User: A loop cysteine, close to an arginine, marks this site on a YhcH/YjgK/YiaL family protein from Eubacteriales.

The target is: MIYDHRSNLLSYRGLSPLFDLALRYLEKTDLTTLEAGKYPIDGDSVFVLIQAPCTRSRTESRWESHQRYIDIQYLISGREQIGFQNTGLLTVEESYDTDRDIAFYRDNGQGFFVPMVPESFVVCFPQDAHMPLVCADTPEPIKKAVIKIKIPEGNS

The starting 90-residue minibinder is: GKMEKVRRMVEELKKDKNRSEEELKEAAREMAKILAEDEDLSEEEINEGGKYLFYYYEYQKPRLSAKGLAEDFVHILRWFVREAKKKRAR

Computed backbone of the complex, before any changes:
């Protein structure tokens, strides 16, 4: 996982061409001007979701992971806590759903939480179980961008 | 009230898995209109508010009850109205 501020976005270039495309999009685009929607950056290979979800307590939140896409989660406004731990430390609660690209895990009371403020971001790889949308104090709406970056199918 | 109307609308959406994305967006726009009927929003602003509800519904529908979704819709719409008023005040 990565947790950093937008001022360091381009220091993470070199992972893949699609990842670099996502980083340059975040660097060039004023996300505060975008309303809710799904915006293609490169077809279904790279796209951004603009959302204003509600945060919730940890007890109302779930551990999740993805297998086909890497997430860049970028906070536009508000405050959010995002939990992280390795998927290997968790018991699967709902098996991976290929249509939604998501698996859910039972909370084990573990993990570390990063404090999101505007212009902070995280990167979630497939091994990173994450618990997004945890409130900092009390539940409230936030505005965030989630960039999905397709992971190439493996070759033999 | 508004909450109960919206809760019932969410219940119907969760029951009918054959709705198109466009039908879901239209339902979300209608719920935004109900929740913001006293806020003097333009048709464009109601449409944008509805998009926030739609994308939240799509994300949370496997996780939350109709009651939980409707409660969150109230919070999201209140946030959206404040943001729309800030844009006007400039």
């Amino acid at each position: 996982m990565i947790y950093d501020h937008r001022s360091n976005l381009l220091s993470y270039r070199g992972l893949s061409p699609l990842f670099d495309l996502a980083l340059r999009y975040l660097e060039k685009t004023d996300l505060t001007t975008l309303e809710a929607g799904k915006y293609p950056i490169d077809g279904d290979s790279v796209f951004v979701l603009i959302q204003a979800p509600c945060t919730r307590s940890r007890t109302e939140s779930r551990w999740e992971s993805h297998q086909r896409y890497i997430d860049i989660q970028y906070l536009i406004s508000g405050r959010e806590q995002i939990g992280f731990q390795n998927t290997g430390l968790l018991t699967v609660e709902e098996s991976y759903d290929t249509d939604r690209d998501i698996a859910f895990y039972r909370d084990n009371g573990q993990g570390f939480f990063v404090p999101m403020v505007p212009e902070s971001f995280v990167v979630c790889f497939p091994q990173d179980a994450h618990m997004p949308l945890v409130c900092a104090d009390t539940p409230e709406p936030i505005k965030k961008a989630v960039i999905k970056i397709k992971i190439p199918e493996g070759n033999s | 009230g508004k909450m109960e109307k919206v809760r019932r609308m969410v219940e119907e959406l969760k029951k009918d898995k054959n709705r198109s994305e466009e039908e879901l967006k239209e339902a979300a726009r209608e719920m935004a209109k109900i929740l913001a009927e006293d806020e003097d929003l333009s048709e464009e602003e109601i449409n944008e508010g509805g998009k926030y509800l739609f994308y939240y519904y799509e994300y949370q529908k496997p996780r939350l009850s109709a009651k939980g979704l409707a409660e969150d819709f109230v919070h999201i719409l209140r946030w959206f109205v404040r943001e729309a008023k800030k844009k006007r005040a400039r």

How do they meet?

Expert: Mainly through binder helices 3 and 4. Every structure and binding effect here is a computed prediction, not an experimental finding.

User: Binder E71, in helix 4, has no steady target contact. What's the likely effect of E71K?

Expert: Likely a large loss in binding. The binder cannot be placed reliably, and the contacts don't explain why.

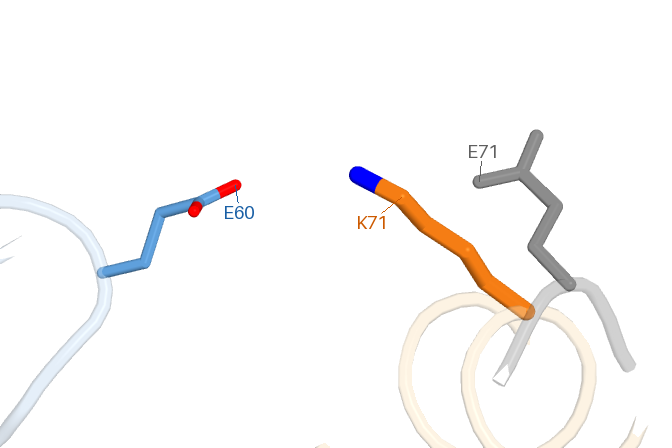
E71K near target E60, with the old side chain gray, the new one orange and target residues blue. The close-ups each come from a single predicted structure, whose polar contacts are dashed; some don't hold up in repeat predictions, and the text doesn't count them.

User: Binder Y56, in helix 3, rests on target P53. With Y56H, is binding tightened or loosened?

Expert: Loosened, by the look of the prediction. Histidine still meets P53, though its smaller ring may cover it less well.

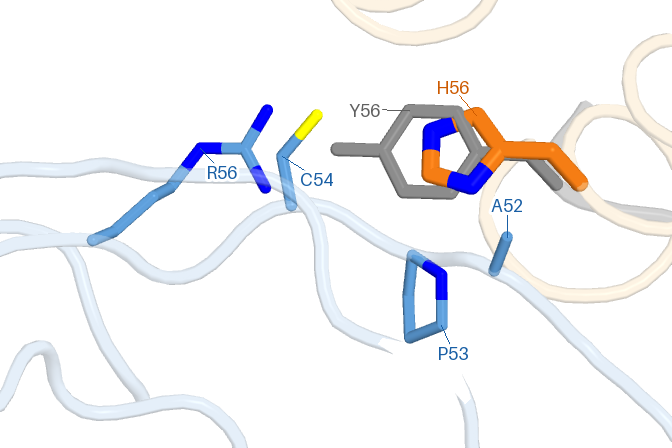
Y56H beside target A52, P53, C54 and R56.

User: Binder K14 has no steady partner, E48 touches target E35, Y52 hydrogen-bonds to E35, and W79 lies against target A52, P141 and K143. Does K14L/E48R/Y52W/W79F leave binding intact?

Expert: No, it impairs predicted binding. No dependable arrangement emerges, and no single mutation can be blamed.

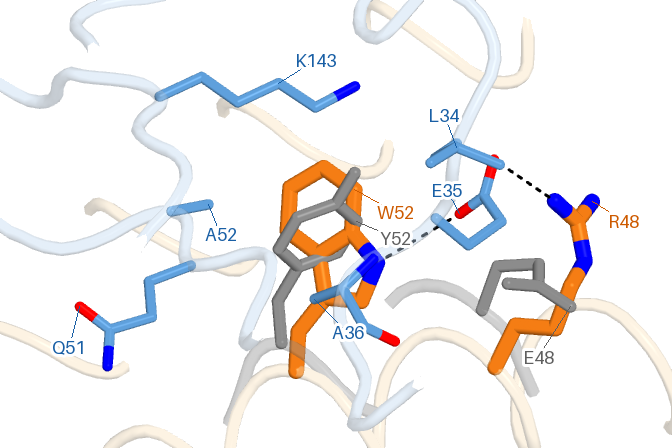
Y52W and E48R with target E35, A36, Q51 and A52.

User: Binder P62, in helix 3, touches target R100. Does P62F hurt binding?

Expert: Yes, it is predicted to. Phenylalanine also touches R100, so the contacts leave the loss unexplained.

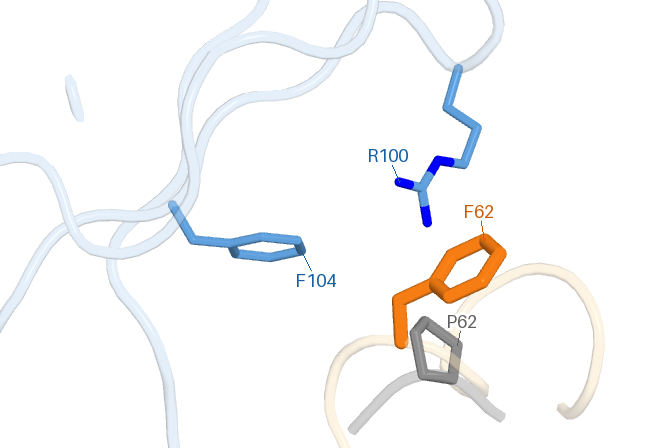
P62F beside target R100 and F104.

User: Binder Y59 hydrogen-bonds to target E64 and touches L133, while the binder's loop residue L64 meets target R56. Does the Y56E/Y59I/L64M/W79F variant hold on more tightly?

Expert: Seemingly not; its modelled grip loosens greatly. Its placement is uncertain, but removing or shrinking three aromatic rings plausibly sacrifices packing.

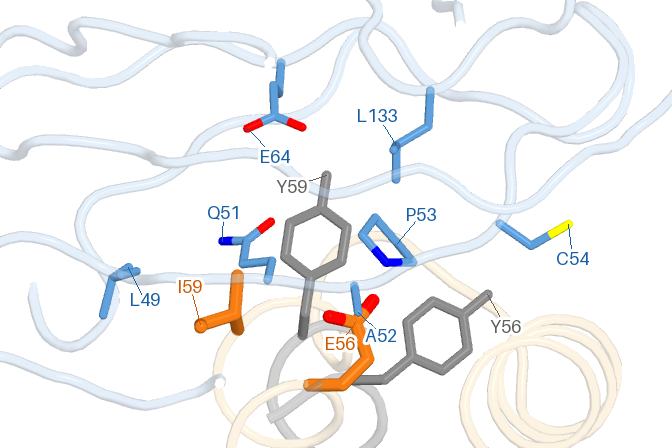
Y59I and Y56E with target P53, E64 and L133.

User: Binder E48, in helix 3, sits against target E35, and H75, in helix 4, against target P141. What's the likely effect of E48I/H75M?

Expert: Likely a gain in binding, and this becomes the parent sequence. I48 touches E35 without charge repulsion, while flexible, nonpolar M75 reaches target C54 as well as P141. Either could account for the gain.

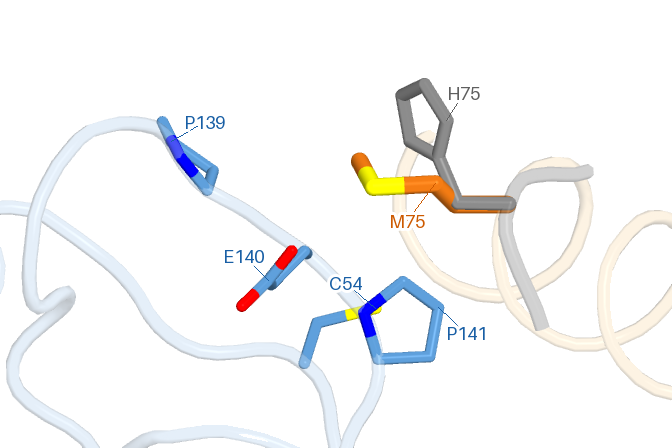
H75M with target C54, P139, E140 and P141.

User: Binder L64 leans on target R56, and M75 on target C54 and P141. With L64G/M75F, is binding tightened or loosened?

Expert: Neither, in the prediction, so the parent sequence stays. F75 keeps methionine's partners, but G64 loses R56, and binder R63 loses its salt bridge to target E64. New contacts, including a hydrogen bond from binder Y52 to the target A36 backbone, may compensate.

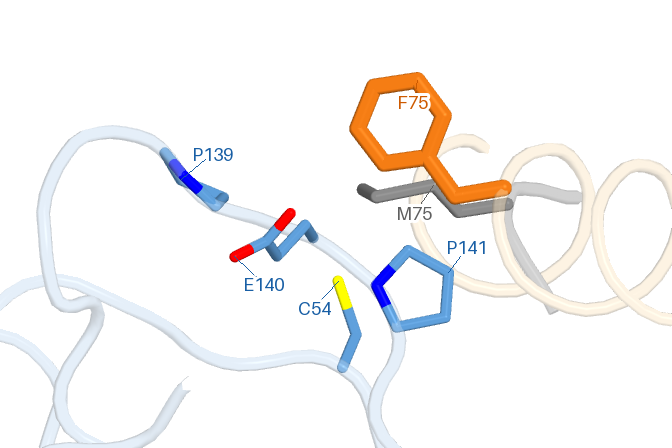
M75F with target C54 and P141.

User: Binder D72, in helix 4, touches target C54 and forms a salt bridge with R56. Does D72I leave binding intact?

Expert: No, it severely impairs predicted binding, leaving no reliable fit. Isoleucine cannot pair with arginine's charge, which probably matters.

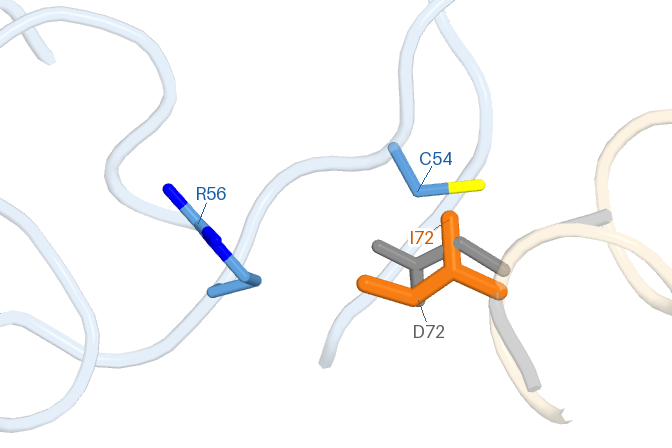
D72I beside target C54 and R56.

User: Binder P62 now touches target R100 and F104, with a backbone hydrogen bond to target R62. Does P62Y hurt binding?

Expert: No, it is predicted to help, and it joins the parent sequence. Tyrosine lies against R100, as phenylalanine does. Its hydroxyl may suit these polar surroundings better, but the two rounds have different parent sequences, so that is uncertain.

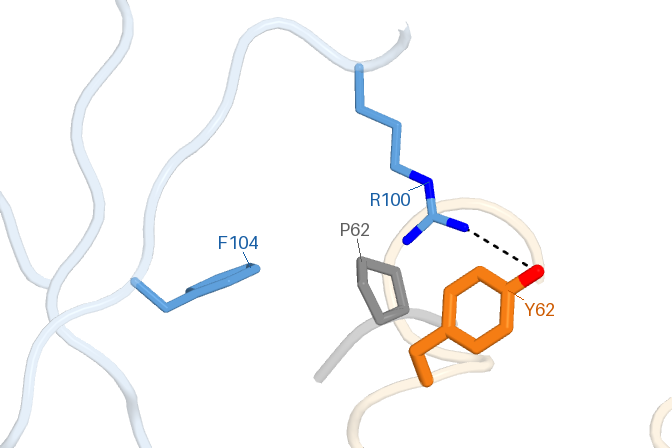
P62Y beside target R100 and F104.

User: Binder Y55, in helix 3, covers target A36, G37 and K38. Does the Y55W variant hold on more tightly?

Expert: Seemingly not; its computed grip loosens. Tryptophan covers the same residues, and binder K51 gains a salt bridge to target E35, but binder Y52 and Y59 lose their hydrogen bonds. The bulkier ring may shift the helix.

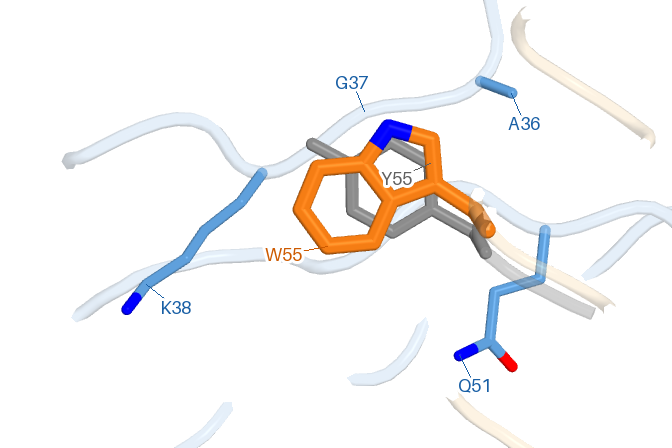
Y55W with target A36, G37, K38 and Q51.

User: Binder K51, in helix 3, grazes target A36, and Y56 now meets target P53 and C54. What's the likely effect of K51L/Y56H?

Expert: Likely no real change, so the parent sequence stands. L51 still only grazes A36, H56 keeps just P53, and binder Y59 loses target E64 and L133. Histidine's earlier cost may depend on context or be offset by leucine.

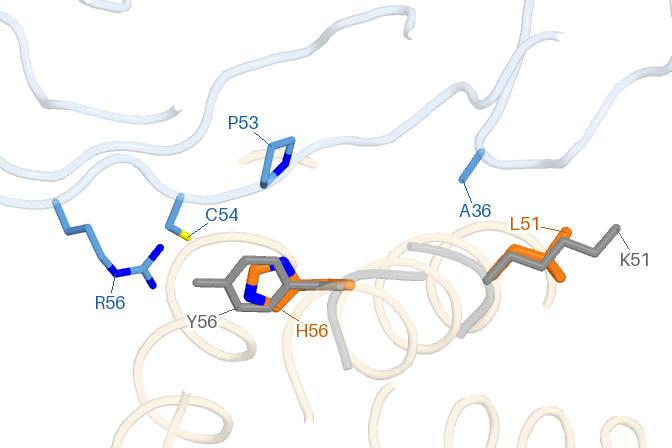
Y56H and K51L with target A36, P53, C54 and R56.

User: Binder L77, in helix 4, makes no lasting target contact. With L77F, is binding tightened or loosened?

Expert: Seemingly neither, as modelled, and it isn't kept. F77 also stays off the target, which may be why. Elsewhere, binder M75 gains target E140 and binder Y59 loses its hydrogen bond.

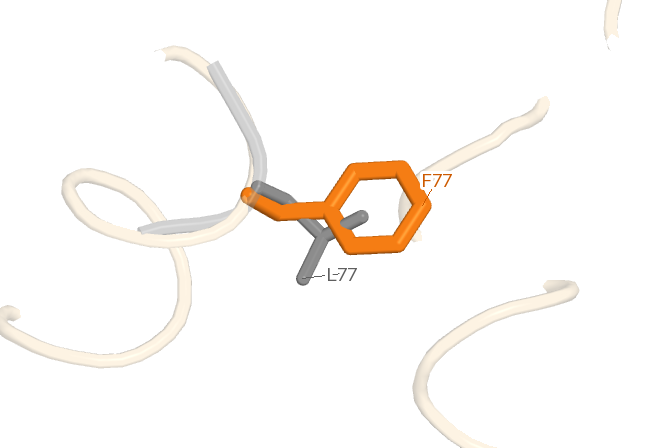
L77F, with no target residue near enough to draw.

User: Binder I48 touches target E35, Y62 target R100, and M75 target C54 and P141, while binder L69 has no steady partner. Does I48E/Y62P/L69I/M75R leave binding intact?

Expert: No, predicted binding falls sharply. E48 again faces negative E35, R75 brings positive charge near target R56, and P62 undoes the tyrosine gain. Repulsion probably contributes, though this round isolates nothing.

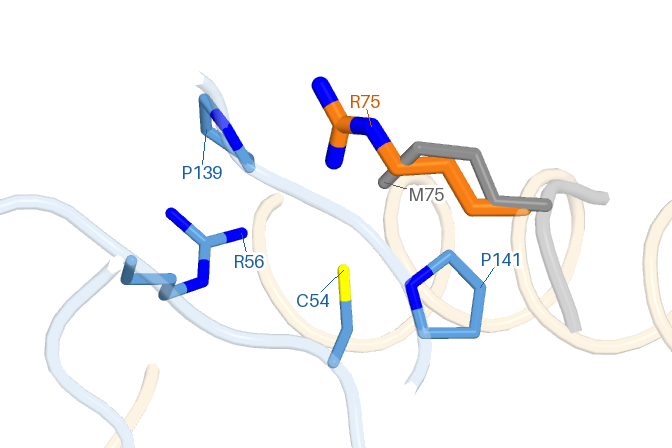
M75R with target C54, R56, P139 and P141.

User: Binder D72 still pairs with target R56 and touches C54. Does D72Y hurt binding?

Expert: Yes, badly, according to the prediction. Tyrosine keeps C54 but loses the salt bridge. Binder Q60 gains a hydrogen bond to R56, yet binder R63 now brings like charge close to that arginine. Together with D72I, this suggests the position needs its negative charge.

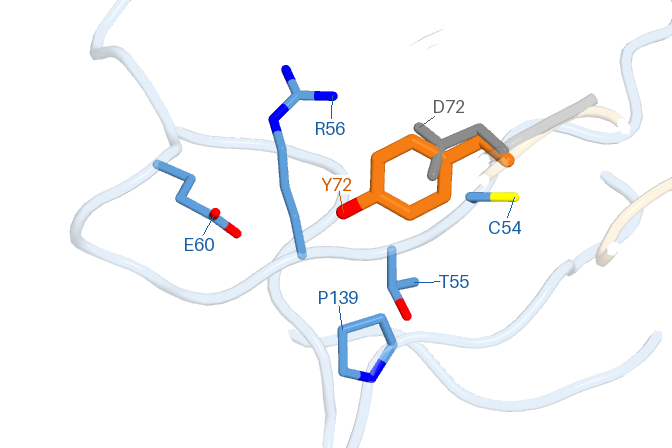
D72Y with target C54, T55, R56 and E60.

User: Binder K51 brushes target A36. In helix 4, G68 brushes target R56, while F80 and R82 lack steady contacts. Does the K51L/G68Q/F80Y/R82K variant hold on more tightly?

Expert: Seemingly yes, as modelled, and it becomes the parent sequence. Q68 lies against R56 and makes a backbone hydrogen bond with it. The others add no contacts, so glutamine is a plausible cause, though untested alone.

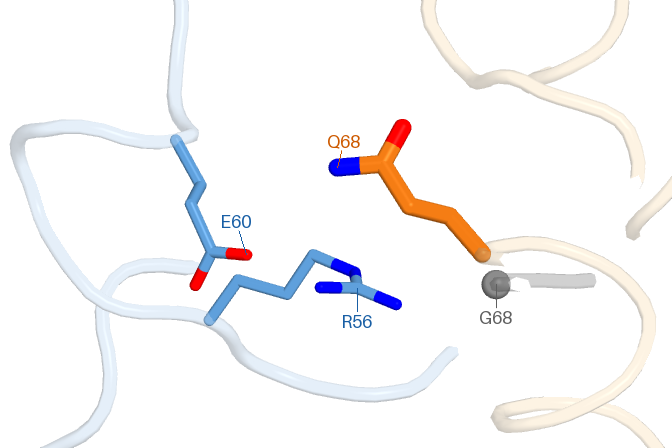
G68Q beside target R56 and E60.

User: In helix 4, binder I76 touches target C54, and W79 spans target A52, P141 and K143. What's the likely effect of I76Y/W79D?

Expert: Likely a large loss in binding, with no trustworthy placement. Aspartate probably cannot replace tryptophan's broad nonpolar face, and tyrosine may crowd C54, but their effects aren't separated.

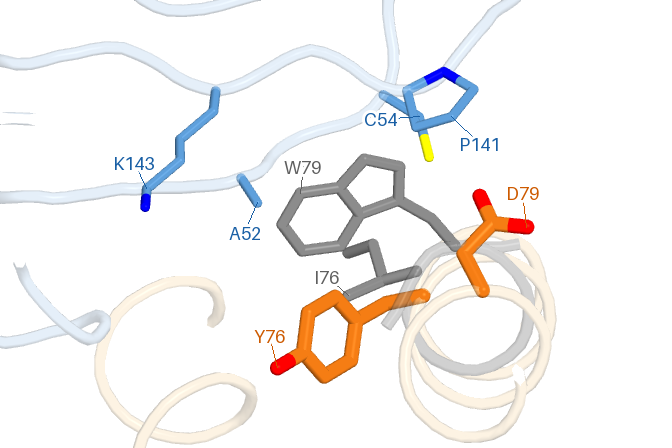
W79D and I76Y with target A52, C54, P141 and K143.

User: Which design comes out best?

Expert: The one carrying E48I/K51L/P62Y/G68Q/H75M/F80Y/R82K, predicted to be far better than the start, with a confidently modelled interface.

Its sequence is: GKMEKVRRMVEELKKDKNRSEEELKEAAREMAKILAEDEDLSEEEINIGGLYLFYYYEYQKYRLSAKQLAEDFVMILRWYVKEAKKKRAR

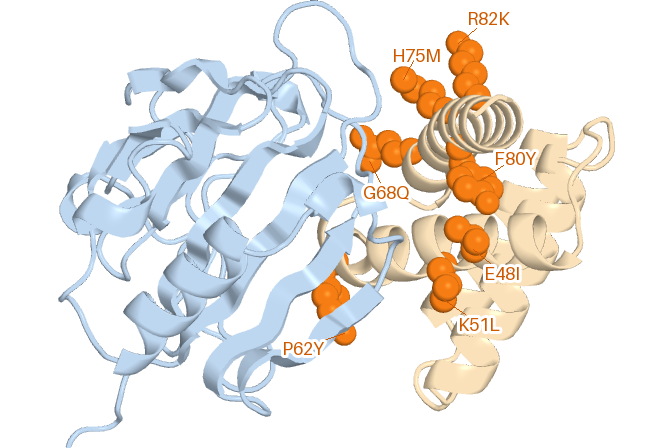
The final complex, with the target pale blue, the binder pale orange and side chains that differ from the start as orange spheres.

User: What does this target want from a binder?

Expert: The predictions favor aspartate at binder position 72, paired with target R56, possibly supported by glutamine at 68. Around target C54 and P141, they favor nonpolar side chains, supplied by binder M75, I76 and W79. Along helix 3, they favor tyrosines at 55 and 62, and less conclusively at 52, 56 and 59, with uncharged I48 beside target E35. Binder R63 and K87 form salt bridges to target E64 and E35, though neither is varied.

The predictions argue against removing the charge of binder D72, enlarging Y55 to tryptophan or putting lysine at 71. From combined mutations only, they also discourage shrinking W79 and placing like charges beside target E35 or R56.